# Side-chain changes in a nanobody designed against a CopC domain

The starting design was a 113-residue nanobody (VHH) directed at a CopC domain-containing protein from the Terrabacteria group. All structures and outcomes described here are predictions from a model, and none has been checked by experiment.

Target sequence: MWLGLTPPAGAHAFLSGSDPAPEAVLDDLPGAVRLSFSEPVEVNASLFKVYPLAADDDLLRLKAAAGQLVSRVLRQRGDEDQRADAGVAADRGASSEIQILLKEGLAPGPYVVMWRVLSVDTHVTEGFFVFIVQPAGEE

Starting nanobody: DVQLVESGGGLVQPGGSLRLSCAASESISRFISMAWYRQGPGEQRELVAVILSSGKTLYADSVKGRFTISRDNAKNMVYLLMSNLRPEDTAVYYCNRDLDPPWGQGTQVTVSS

The two are predicted to dock like this:
């Protein structure tokens, strides 16, 4: 029986930082996406993906398309050939810092980073953000 | 396309023990995780125990030290051994793969004197 002073809150892992930042516009494609969570997540039981998006100059339409894609593919198995990522860099059990490796030879354009994470306190949360890679000197 | 069937629920007195079973229609060695959730009267469904493919187990604070999740890959079975049961453990219990819906019918556990 808790004493009534502060009820326990379920801990949820929230994105606390990333590189690229959400909605970043980059000149060059990064080798990896880094995610920082507010608490450790169980990497083996969590999902992390990066997908290419169709080009769109309107950021709101791009984010809407990203959300629709996430709902279709986040839990899809066997989608390795459709993803822009090559998986998480290291499987270290629980971690608050995640590095998602990107495939070589990716085209410039928009991408969505998506996740479903299991926190060490047994809570599941989902999220996504977009970033955009522009060709250098072509814009 | 994977069928999961929960069983083993029933009426038990406070302080008692019960073992729930989850039978899978496919090899559970291929799953990333198996889990037990519960939903009590008027409550939201909550995750109570997870077993990862590595064998690592996680428990909600409310059940740590009283509940044990385990699996038998040869029989395609996942278990939840519940000990020292309390009235607040009364719920429908569901097993689940990879932390992903949909939900089956579950098995009712009632802890009552």
């Amino acid at each position: 029986m808790w004493l009534g002073l502060t009820p326990p809150a379920g801990a949820h892992a929230f994105l606390s930082g990333s590189d690229p930042a959400p909605e970043a516009v980059l000149d060059d494609l990064p080798g990896a996406v880094r995610l920082s969570f507010s608490e450790p997540v169980e990497v083996n039981a969590s999902l992390f993906k990066v997908y290419p998006l169709a080009a769109d100059d309107d950021l709101l339409r791009l984010k809407a398309a990203a959300g629709q894609l996430v709902s279709r593919v986040l839990r899809q198995r066997g989608d390795e050939d459709q993803r822009a990522d090559a998986g998480v860099a290291a499987d270290r059990g629980a971690s608050s810092e995640i590095q998602i490796l990107l495939k070589e030879g990716l085209a410039p354009g928009p991408y969505v980073v998506m996740w479903r994470v299991l926190s060490v306190d047994t809570h599941v949360t989902e999220g996504f953000f977009v970033f955009i890679v522009q060709p250098a000197g072509e814009e | 396309d994977v069928q999961l069937v929960e069983s083993g629920g029933g009426l038990v007195q406070p302080g008692g023990s019960l073992r729930l079973s989850c039978a899978a229609s496919e090899s559970i060695s291929r799953f990333i995780s198996m889990a037990w959730y519960r939903q009590g009267p008027g409550e939201q469904r909550e995750l109570v125990a997870v077993i990862l493919s590595s064998g690592k187990t996680l428990y909600a604070d409310s059940v740590k030290g009283r509940f044990t999740i385990s699996r038998d890959n040869a029989k395609n079975m996942v278990y939840l051994l519940m000990s020292n049961l309390r009235p607040e453990d009364t719920a429908v219990y569901y097993c689940n793969r990879d932390l992903d819906p949909p939900w089956g019918q579950g098995t009712q556990v009632t802890v009552s004197s």

Residues are numbered sequentially along each chain, not by an antibody scheme. The nanobody's CDR2 lay against target Glu42, packing through Leu52, Lys56 and Leu58. Its CDR3 met target Arg75, Arg77 and Arg116, while binder Leu58 and Leu99 shared target Leu118. Binder Ile32 in CDR1 rested on target Ala45, and framework Leu47 on target Thr122.

Each candidate was made from, and compared with, the best design so far, called the working design. All changes were to the binder.

## p.Leu58Ser

Leu58 in CDR2 packed against target Glu42 and Leu118. With serine there, predicted binding was greatly reduced, and the complex could not be modelled with confidence. A small polar side chain probably made a poor neighbour for the target leucine.

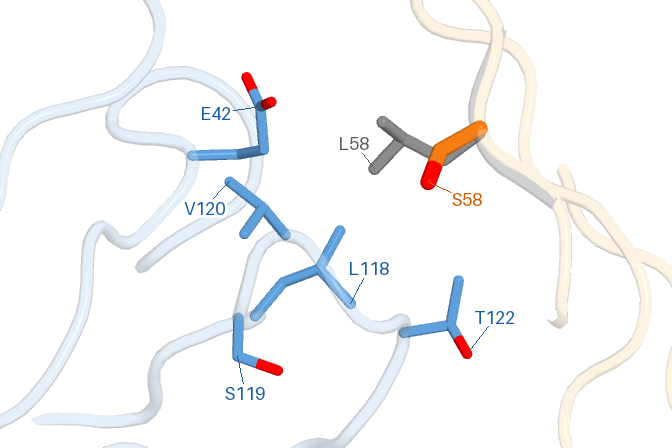
p.Leu58Ser overlaid on the earlier pose near target Glu42 and Leu118, with the old side chain gray, the new one orange and target residues blue. Each close-up shows one of several predicted models, with close polar atoms joined by dashes; some don't hold up in repeat predictions, and the text doesn't count them.

## p.Leu99Tyr

Leu99 in CDR3 packed on target Leu118 and made a backbone hydrogen bond to Arg116. Tyrosine was predicted to be strongly deleterious and left the binding position uncertain. Its hydroxyl may have been hard to accommodate against a nonpolar surface.

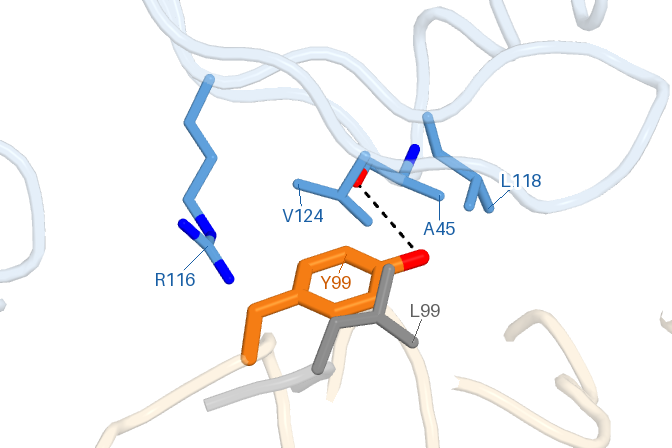
p.Leu99Tyr beside target Arg116, Leu118 and Val124.

## p.Lys56Arg

Lys56 in CDR2 packed against target Glu42 and formed a salt bridge with it. Arginine left predicted binding essentially unchanged and was not adopted. It made the same contacts, suggesting that either long, positive side chain could serve.

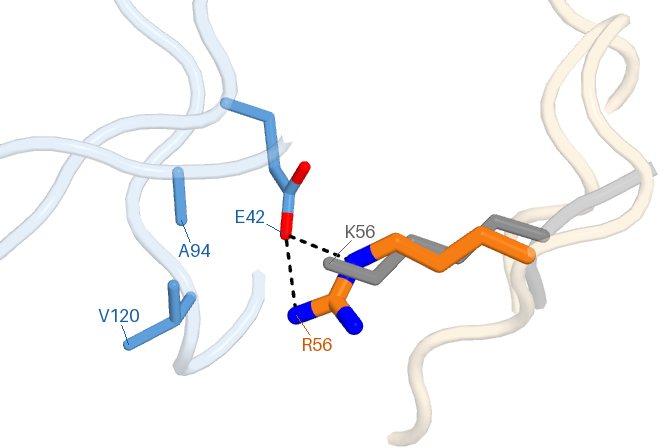
p.Lys56Arg beside target Glu42, Ala94 and Val120.

## p.Leu99Asp

Aspartate replaced the leucine lying on target Leu118 and next to Arg116. This candidate scored far below the working design, with no reliable docking. Despite the nearby arginine, placing a carboxylate against a hydrophobic patch was probably costly.

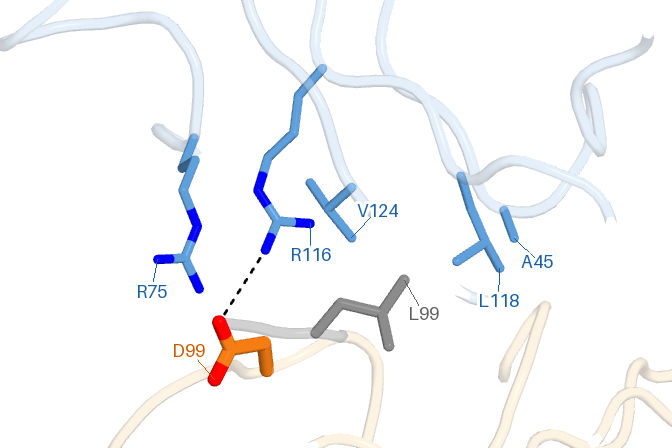
p.Leu99Asp near target Arg116, Leu118 and Val124.

## p.Leu52Lys, p.Arg97Asp, p.Asp98Lys and p.Asp100Trp

Leu52 packed on target Glu42, and Arg97 sat near the like-charged target Arg77. Asp98 paired with Arg77 and hydrogen-bonded through the backbone to Arg116, while Asp100 paired with Arg75. Together, the changes were expected to reduce affinity sharply, and no dependable complex emerged. Losing both aspartates from an arginine-rich surface could have outweighed any relief at position 97, although no change was isolated.

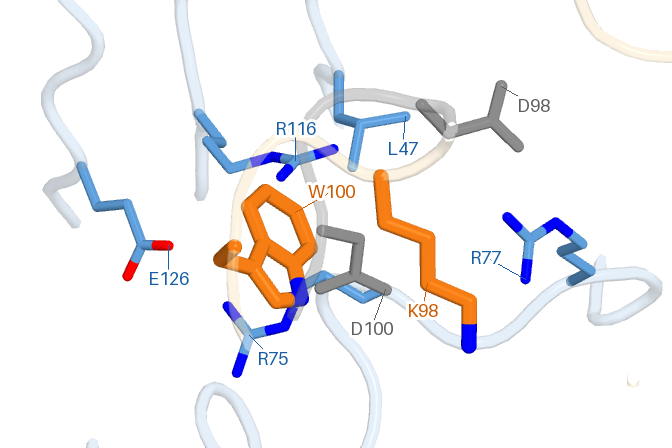
p.Asp100Trp and p.Asp98Lys overlaid on the earlier pose near target Arg75, Arg77 and Arg116.

## p.Val50Leu, p.Lys56Asn and p.Leu99Gln

Val50 in CDR2 only grazed target Leu118, Lys56 paired with Glu42, and Leu99 covered Leu118. The candidate scored far below the working design and could not be placed reliably. It had given up both a positive charge and a hydrophobic side chain, and either loss might have been responsible.

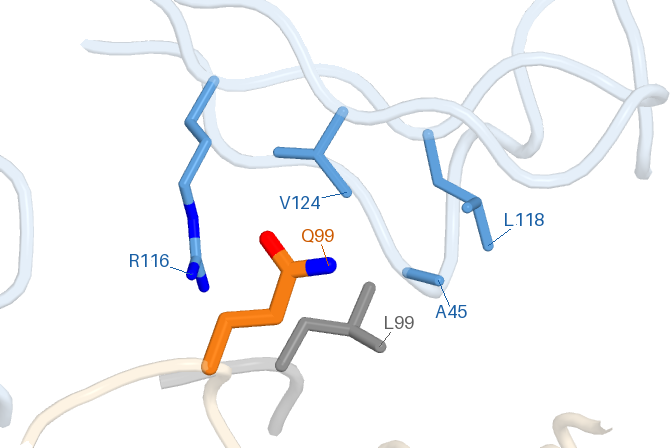
p.Leu99Gln overlaid on the earlier pose near target Arg116, Leu118 and Val124.

## p.Ile32Phe

Ile32 in CDR1 rested against target Ala45. Phenylalanine was predicted to be deleterious, and the binder's placement became uncertain. The rigid ring may have been too bulky for this spot.

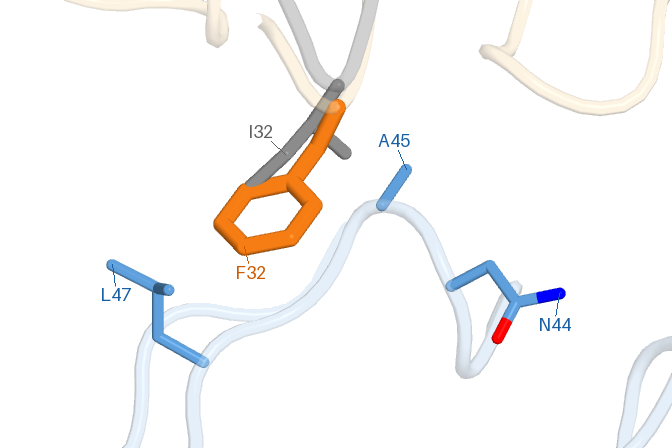
p.Ile32Phe beside target Asn44, Ala45 and Leu47.

## p.Leu52Ile, p.Gly55Asp, p.Lys56Arg and p.Tyr59Phe

Within CDR2, Leu52 and Lys56 contacted target Glu42, Gly55 had no consistent partner, and Tyr59 brushed Thr122. Predicted binding was improved, and this candidate became the working design.

Ile52 reached target Ala45 as well as Glu42, and Arg56 retained the salt bridge. Asp55 remained without a partner, and Phe59 still only brushed Thr122. Since arginine alone had been neutral, the broader packing of isoleucine was a plausible explanation, but it was not tested separately.

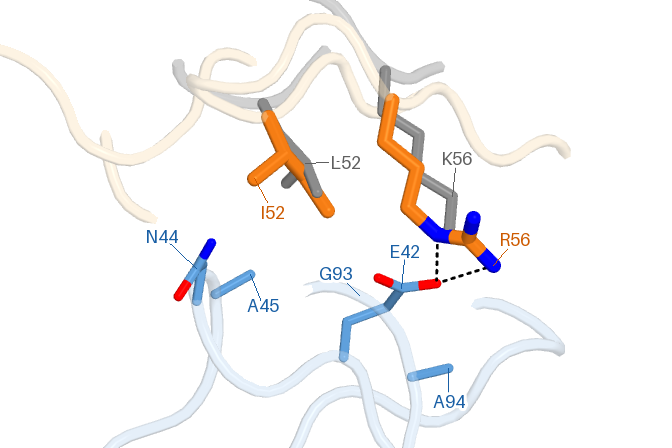
p.Lys56Arg and p.Leu52Ile near target Glu42, Asn44 and Ala45.

## p.Leu58Ile, p.Arg97Lys, p.Leu99Asp and p.Asp100Gln

Leu58 and Leu99 packed on target Leu118, Arg97 lay near Arg77, and Asp100 now paired with both Arg75 and Arg77. The combination was predicted to be severely deleterious, yielding no trustworthy complex. Aspartate at 99 had been very damaging alone and may have sufficed here, with the loss of charge at 100 possibly adding to the cost.

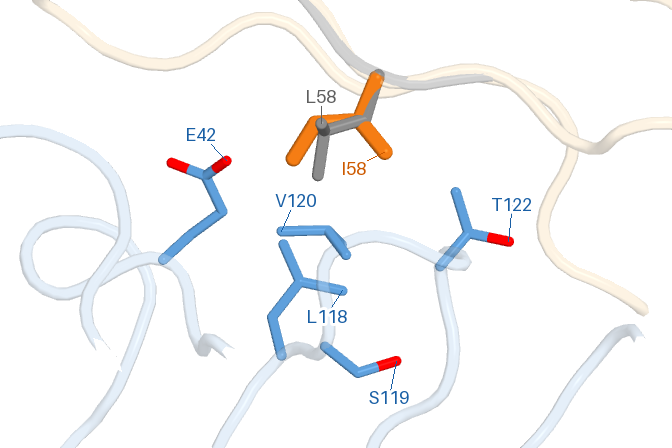
p.Leu58Ile overlaid on the earlier pose near target Glu42, Leu118 and Thr122.

## p.Arg56Gln, p.Leu58Asn, p.Leu99Tyr and p.Asp100Ser

Arg56 and Asp100 supplied salt bridges to target Glu42 and to Arg75 and Arg77, respectively, while the two leucines packed on Leu118. Predicted binding fell steeply, and the docking was unresolved. Charge pairing and nonpolar packing were probably disrupted together, so no single change could be blamed.

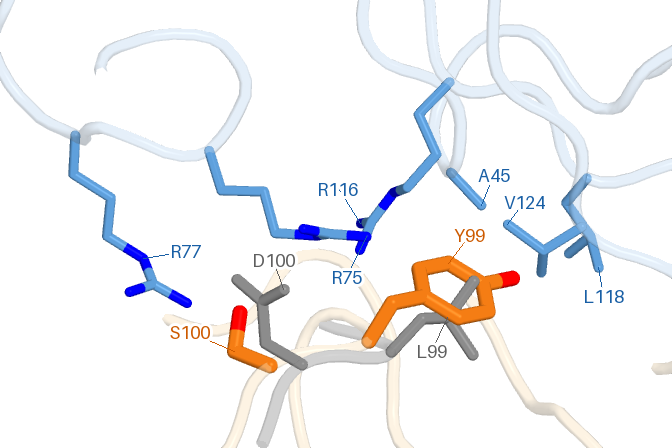
p.Leu99Tyr and p.Asp100Ser overlaid on the earlier pose near target Arg75, Arg77 and Leu118.

## p.Arg56Asn

Arg56, the salt-bridge partner of target Glu42, was changed on its own. Asparagine was expected to reduce affinity greatly and gave no reliable binding position. Given that lysine and arginine had been interchangeable, this pointed to a need for positive charge, reach or both.

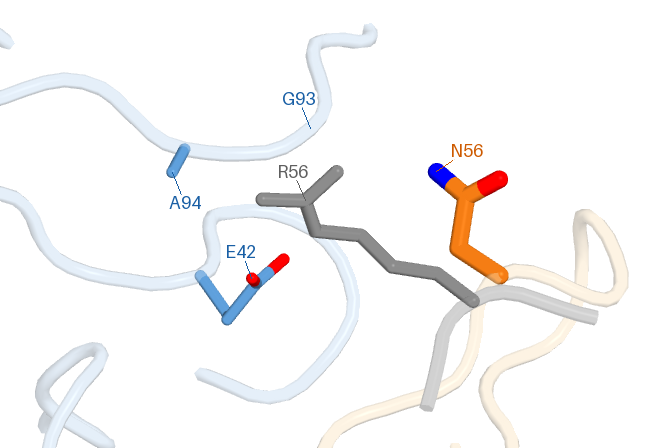
p.Arg56Asn near target Glu42, Gly93 and Ala94.

## p.Leu58Met

Methionine replaced the leucine that lay against target Glu42 and Leu118. The candidate scored far below the working design, and its complex was uncertain. Hydrophobicity alone therefore seemed insufficient, and the longer, more flexible chain may have fitted poorly.

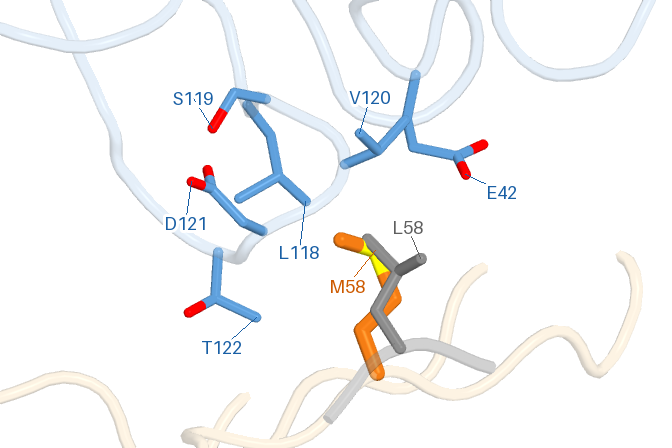
p.Leu58Met near target Glu42, Leu118 and Val120.

## p.Leu58Ile

The same leucine, packed on target Glu42 and Leu118, was exchanged for its isomer. Predicted binding was reduced, though less than with methionine. Ile58 kept both contacts and also touched target Thr122, so the contacts did not explain the decline. Branching nearer the backbone may have been less favorable.

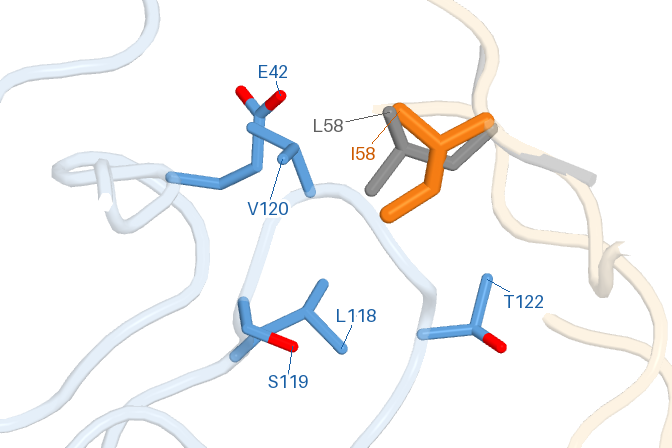
p.Leu58Ile beside target Glu42, Leu118 and Thr122.

## p.Leu99Arg

Leu99 still packed on target Leu118 and bonded through the backbone to Arg116. Arginine was predicted to be highly deleterious, and the binder could not be docked confidently. It probably suited neither the nonpolar patch nor the positive charge alongside it.

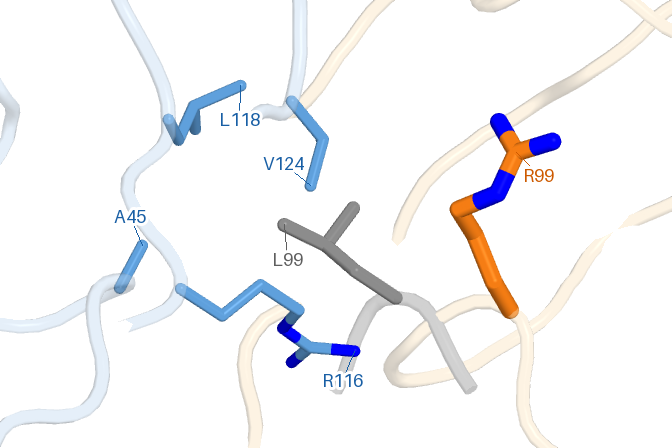
p.Leu99Arg overlaid on the earlier pose near target Arg116, Leu118 and Val124.

## p.Ser33Thr

Ser33 in CDR1 had no consistent contact with the target. Threonine was expected to enhance affinity and was carried into the working design. Thr33 packed on target Ala45, suggesting that its extra methyl group filled a small gap.

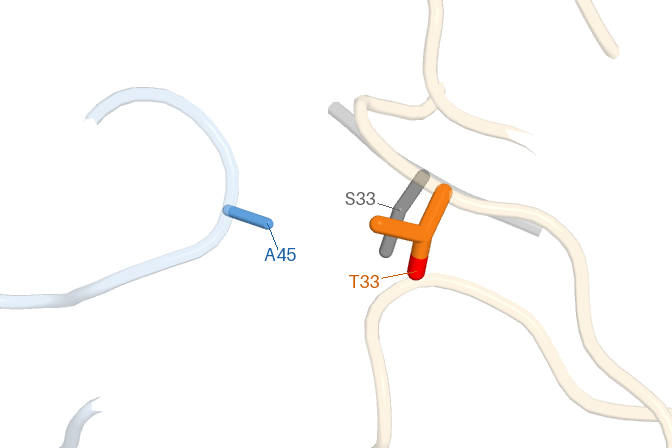
p.Ser33Thr beside target Ala45.

## p.Phe31Lys, p.Ser54Asp and p.Leu99Phe

Neither Phe31 in CDR1 nor Ser54 in CDR2 had a steady target partner. Leu99 now packed on target Val124 as well as Leu118, alongside its backbone bond to Arg116. The candidate scored above the working design and replaced it.

Phe99 packed on Arg116, Leu118 and Val124, although the backbone bond was no longer seen. Lys31 and Asp54 made no steady contacts. Elsewhere, binder Ile52 reached target Asn44, and binder Asp98 gained a salt bridge to Arg116. A ring without tyrosine's hydroxyl may have suited the nonpolar patch, but phenylalanine was not tested alone, and tyrosine had been tried in different backgrounds.

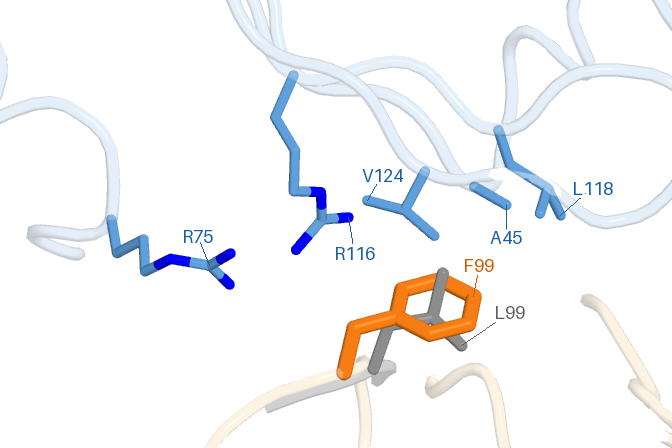
p.Leu99Phe against target Arg116, Leu118 and Val124.

## p.Leu58Pro

Leu58 by now packed on target Glu42, Leu118 and Val120. Proline was predicted to be beneficial and entered the working design.

Pro58 retained only the Glu42 contact. Binder Asp54 gained a hydrogen bond to target Asn44, while binder Asp100 lost its packing on Arg75 but kept the salt bridge. Direct contacts at 58 did not explain the gain. Proline restricts the backbone and may have held CDR2 in a favorable shape, which serine, methionine and isoleucine could not enforce.

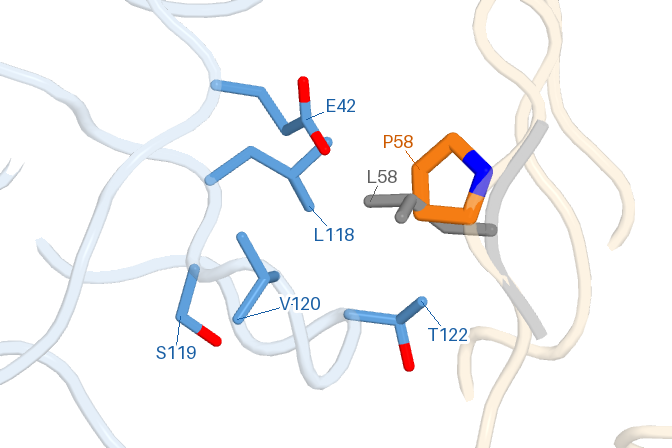
p.Leu58Pro near target Glu42, Leu118 and Val120.

## p.Ile52Tyr, p.Asp54Thr and p.Asp98Gln

Ile52 packed on target Glu42, Asn44 and Ala45, and Asp54 hydrogen-bonded to Asn44. Asp98 paired with Arg77 and Arg116 and also made a backbone bond to the latter. Predicted binding was greatly reduced, with no credible docking, and the changes were discarded. Crowding at 52, a disturbed hydrogen bond at 54 and the lost charge at 98 could each have contributed.

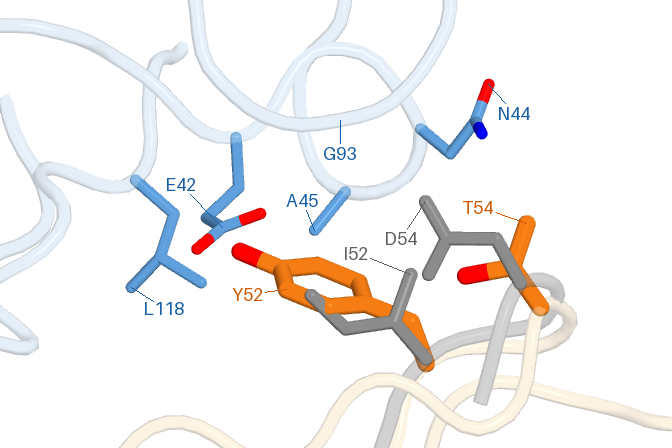
p.Ile52Tyr and p.Asp54Thr overlaid on the earlier pose near target Glu42, Asn44 and Ala45.

## The resulting design

The best design was the candidate that introduced p.Leu58Pro. It also carried p.Phe31Lys, p.Ser33Thr, p.Leu52Ile, p.Ser54Asp, p.Gly55Asp, p.Lys56Arg, p.Tyr59Phe and p.Leu99Phe. It scored far above the starting design, and its interface was modelled with confidence.

Final nanobody: DVQLVESGGGLVQPGGSLRLSCAASESISRKITMAWYRQGPGEQRELVAVIISDDRTPFADSVKGRFTISRDNAKNMVYLLMSNLRPEDTAVYYCNRDFDPPWGQGTQVTVSS

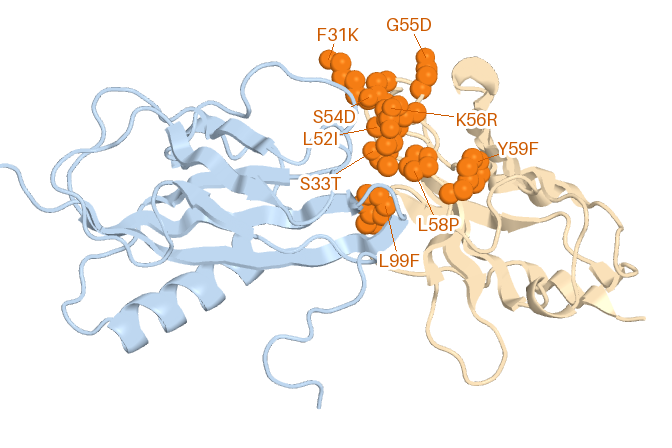
The final complex, with the target pale blue, the binder pale orange and side chains that differ from the start shown as orange spheres.

## What the predictions favored

At the target loop bearing Glu42, Asn44 and Ala45, the predictions favored a long, positive side chain at binder position 56. Isoleucine at 52 and a hydrogen-bonding aspartate at 54 accompanied it, although both arrived with other changes. Proline was preferred at 58 in the late background, and leucine before that, with serine, methionine and isoleucine all disfavored. In CDR1, threonine at 33 helped, though its Ala45 contact was not evident in the final model, and phenylalanine at 32 was best avoided.

On the target strand surface around Leu118 and Val124, binder position 99 called for a fully nonpolar side chain, leucine or phenylalanine, rather than tyrosine or a charged residue. Binder Val50 also packed on Leu118, and framework Leu47 and Ala60 met target Thr122 through packing and a backbone hydrogen bond, respectively.

Opposite target Arg75, Arg77 and Arg116, the predictions favored keeping aspartates at binder positions 98 and 100. Every candidate that removed either fared far worse, though always alongside other changes. Like charges remained between binder Arg97 and target Arg77, and between binder Asp61 and target Asp121, and whether relieving them would help was not established.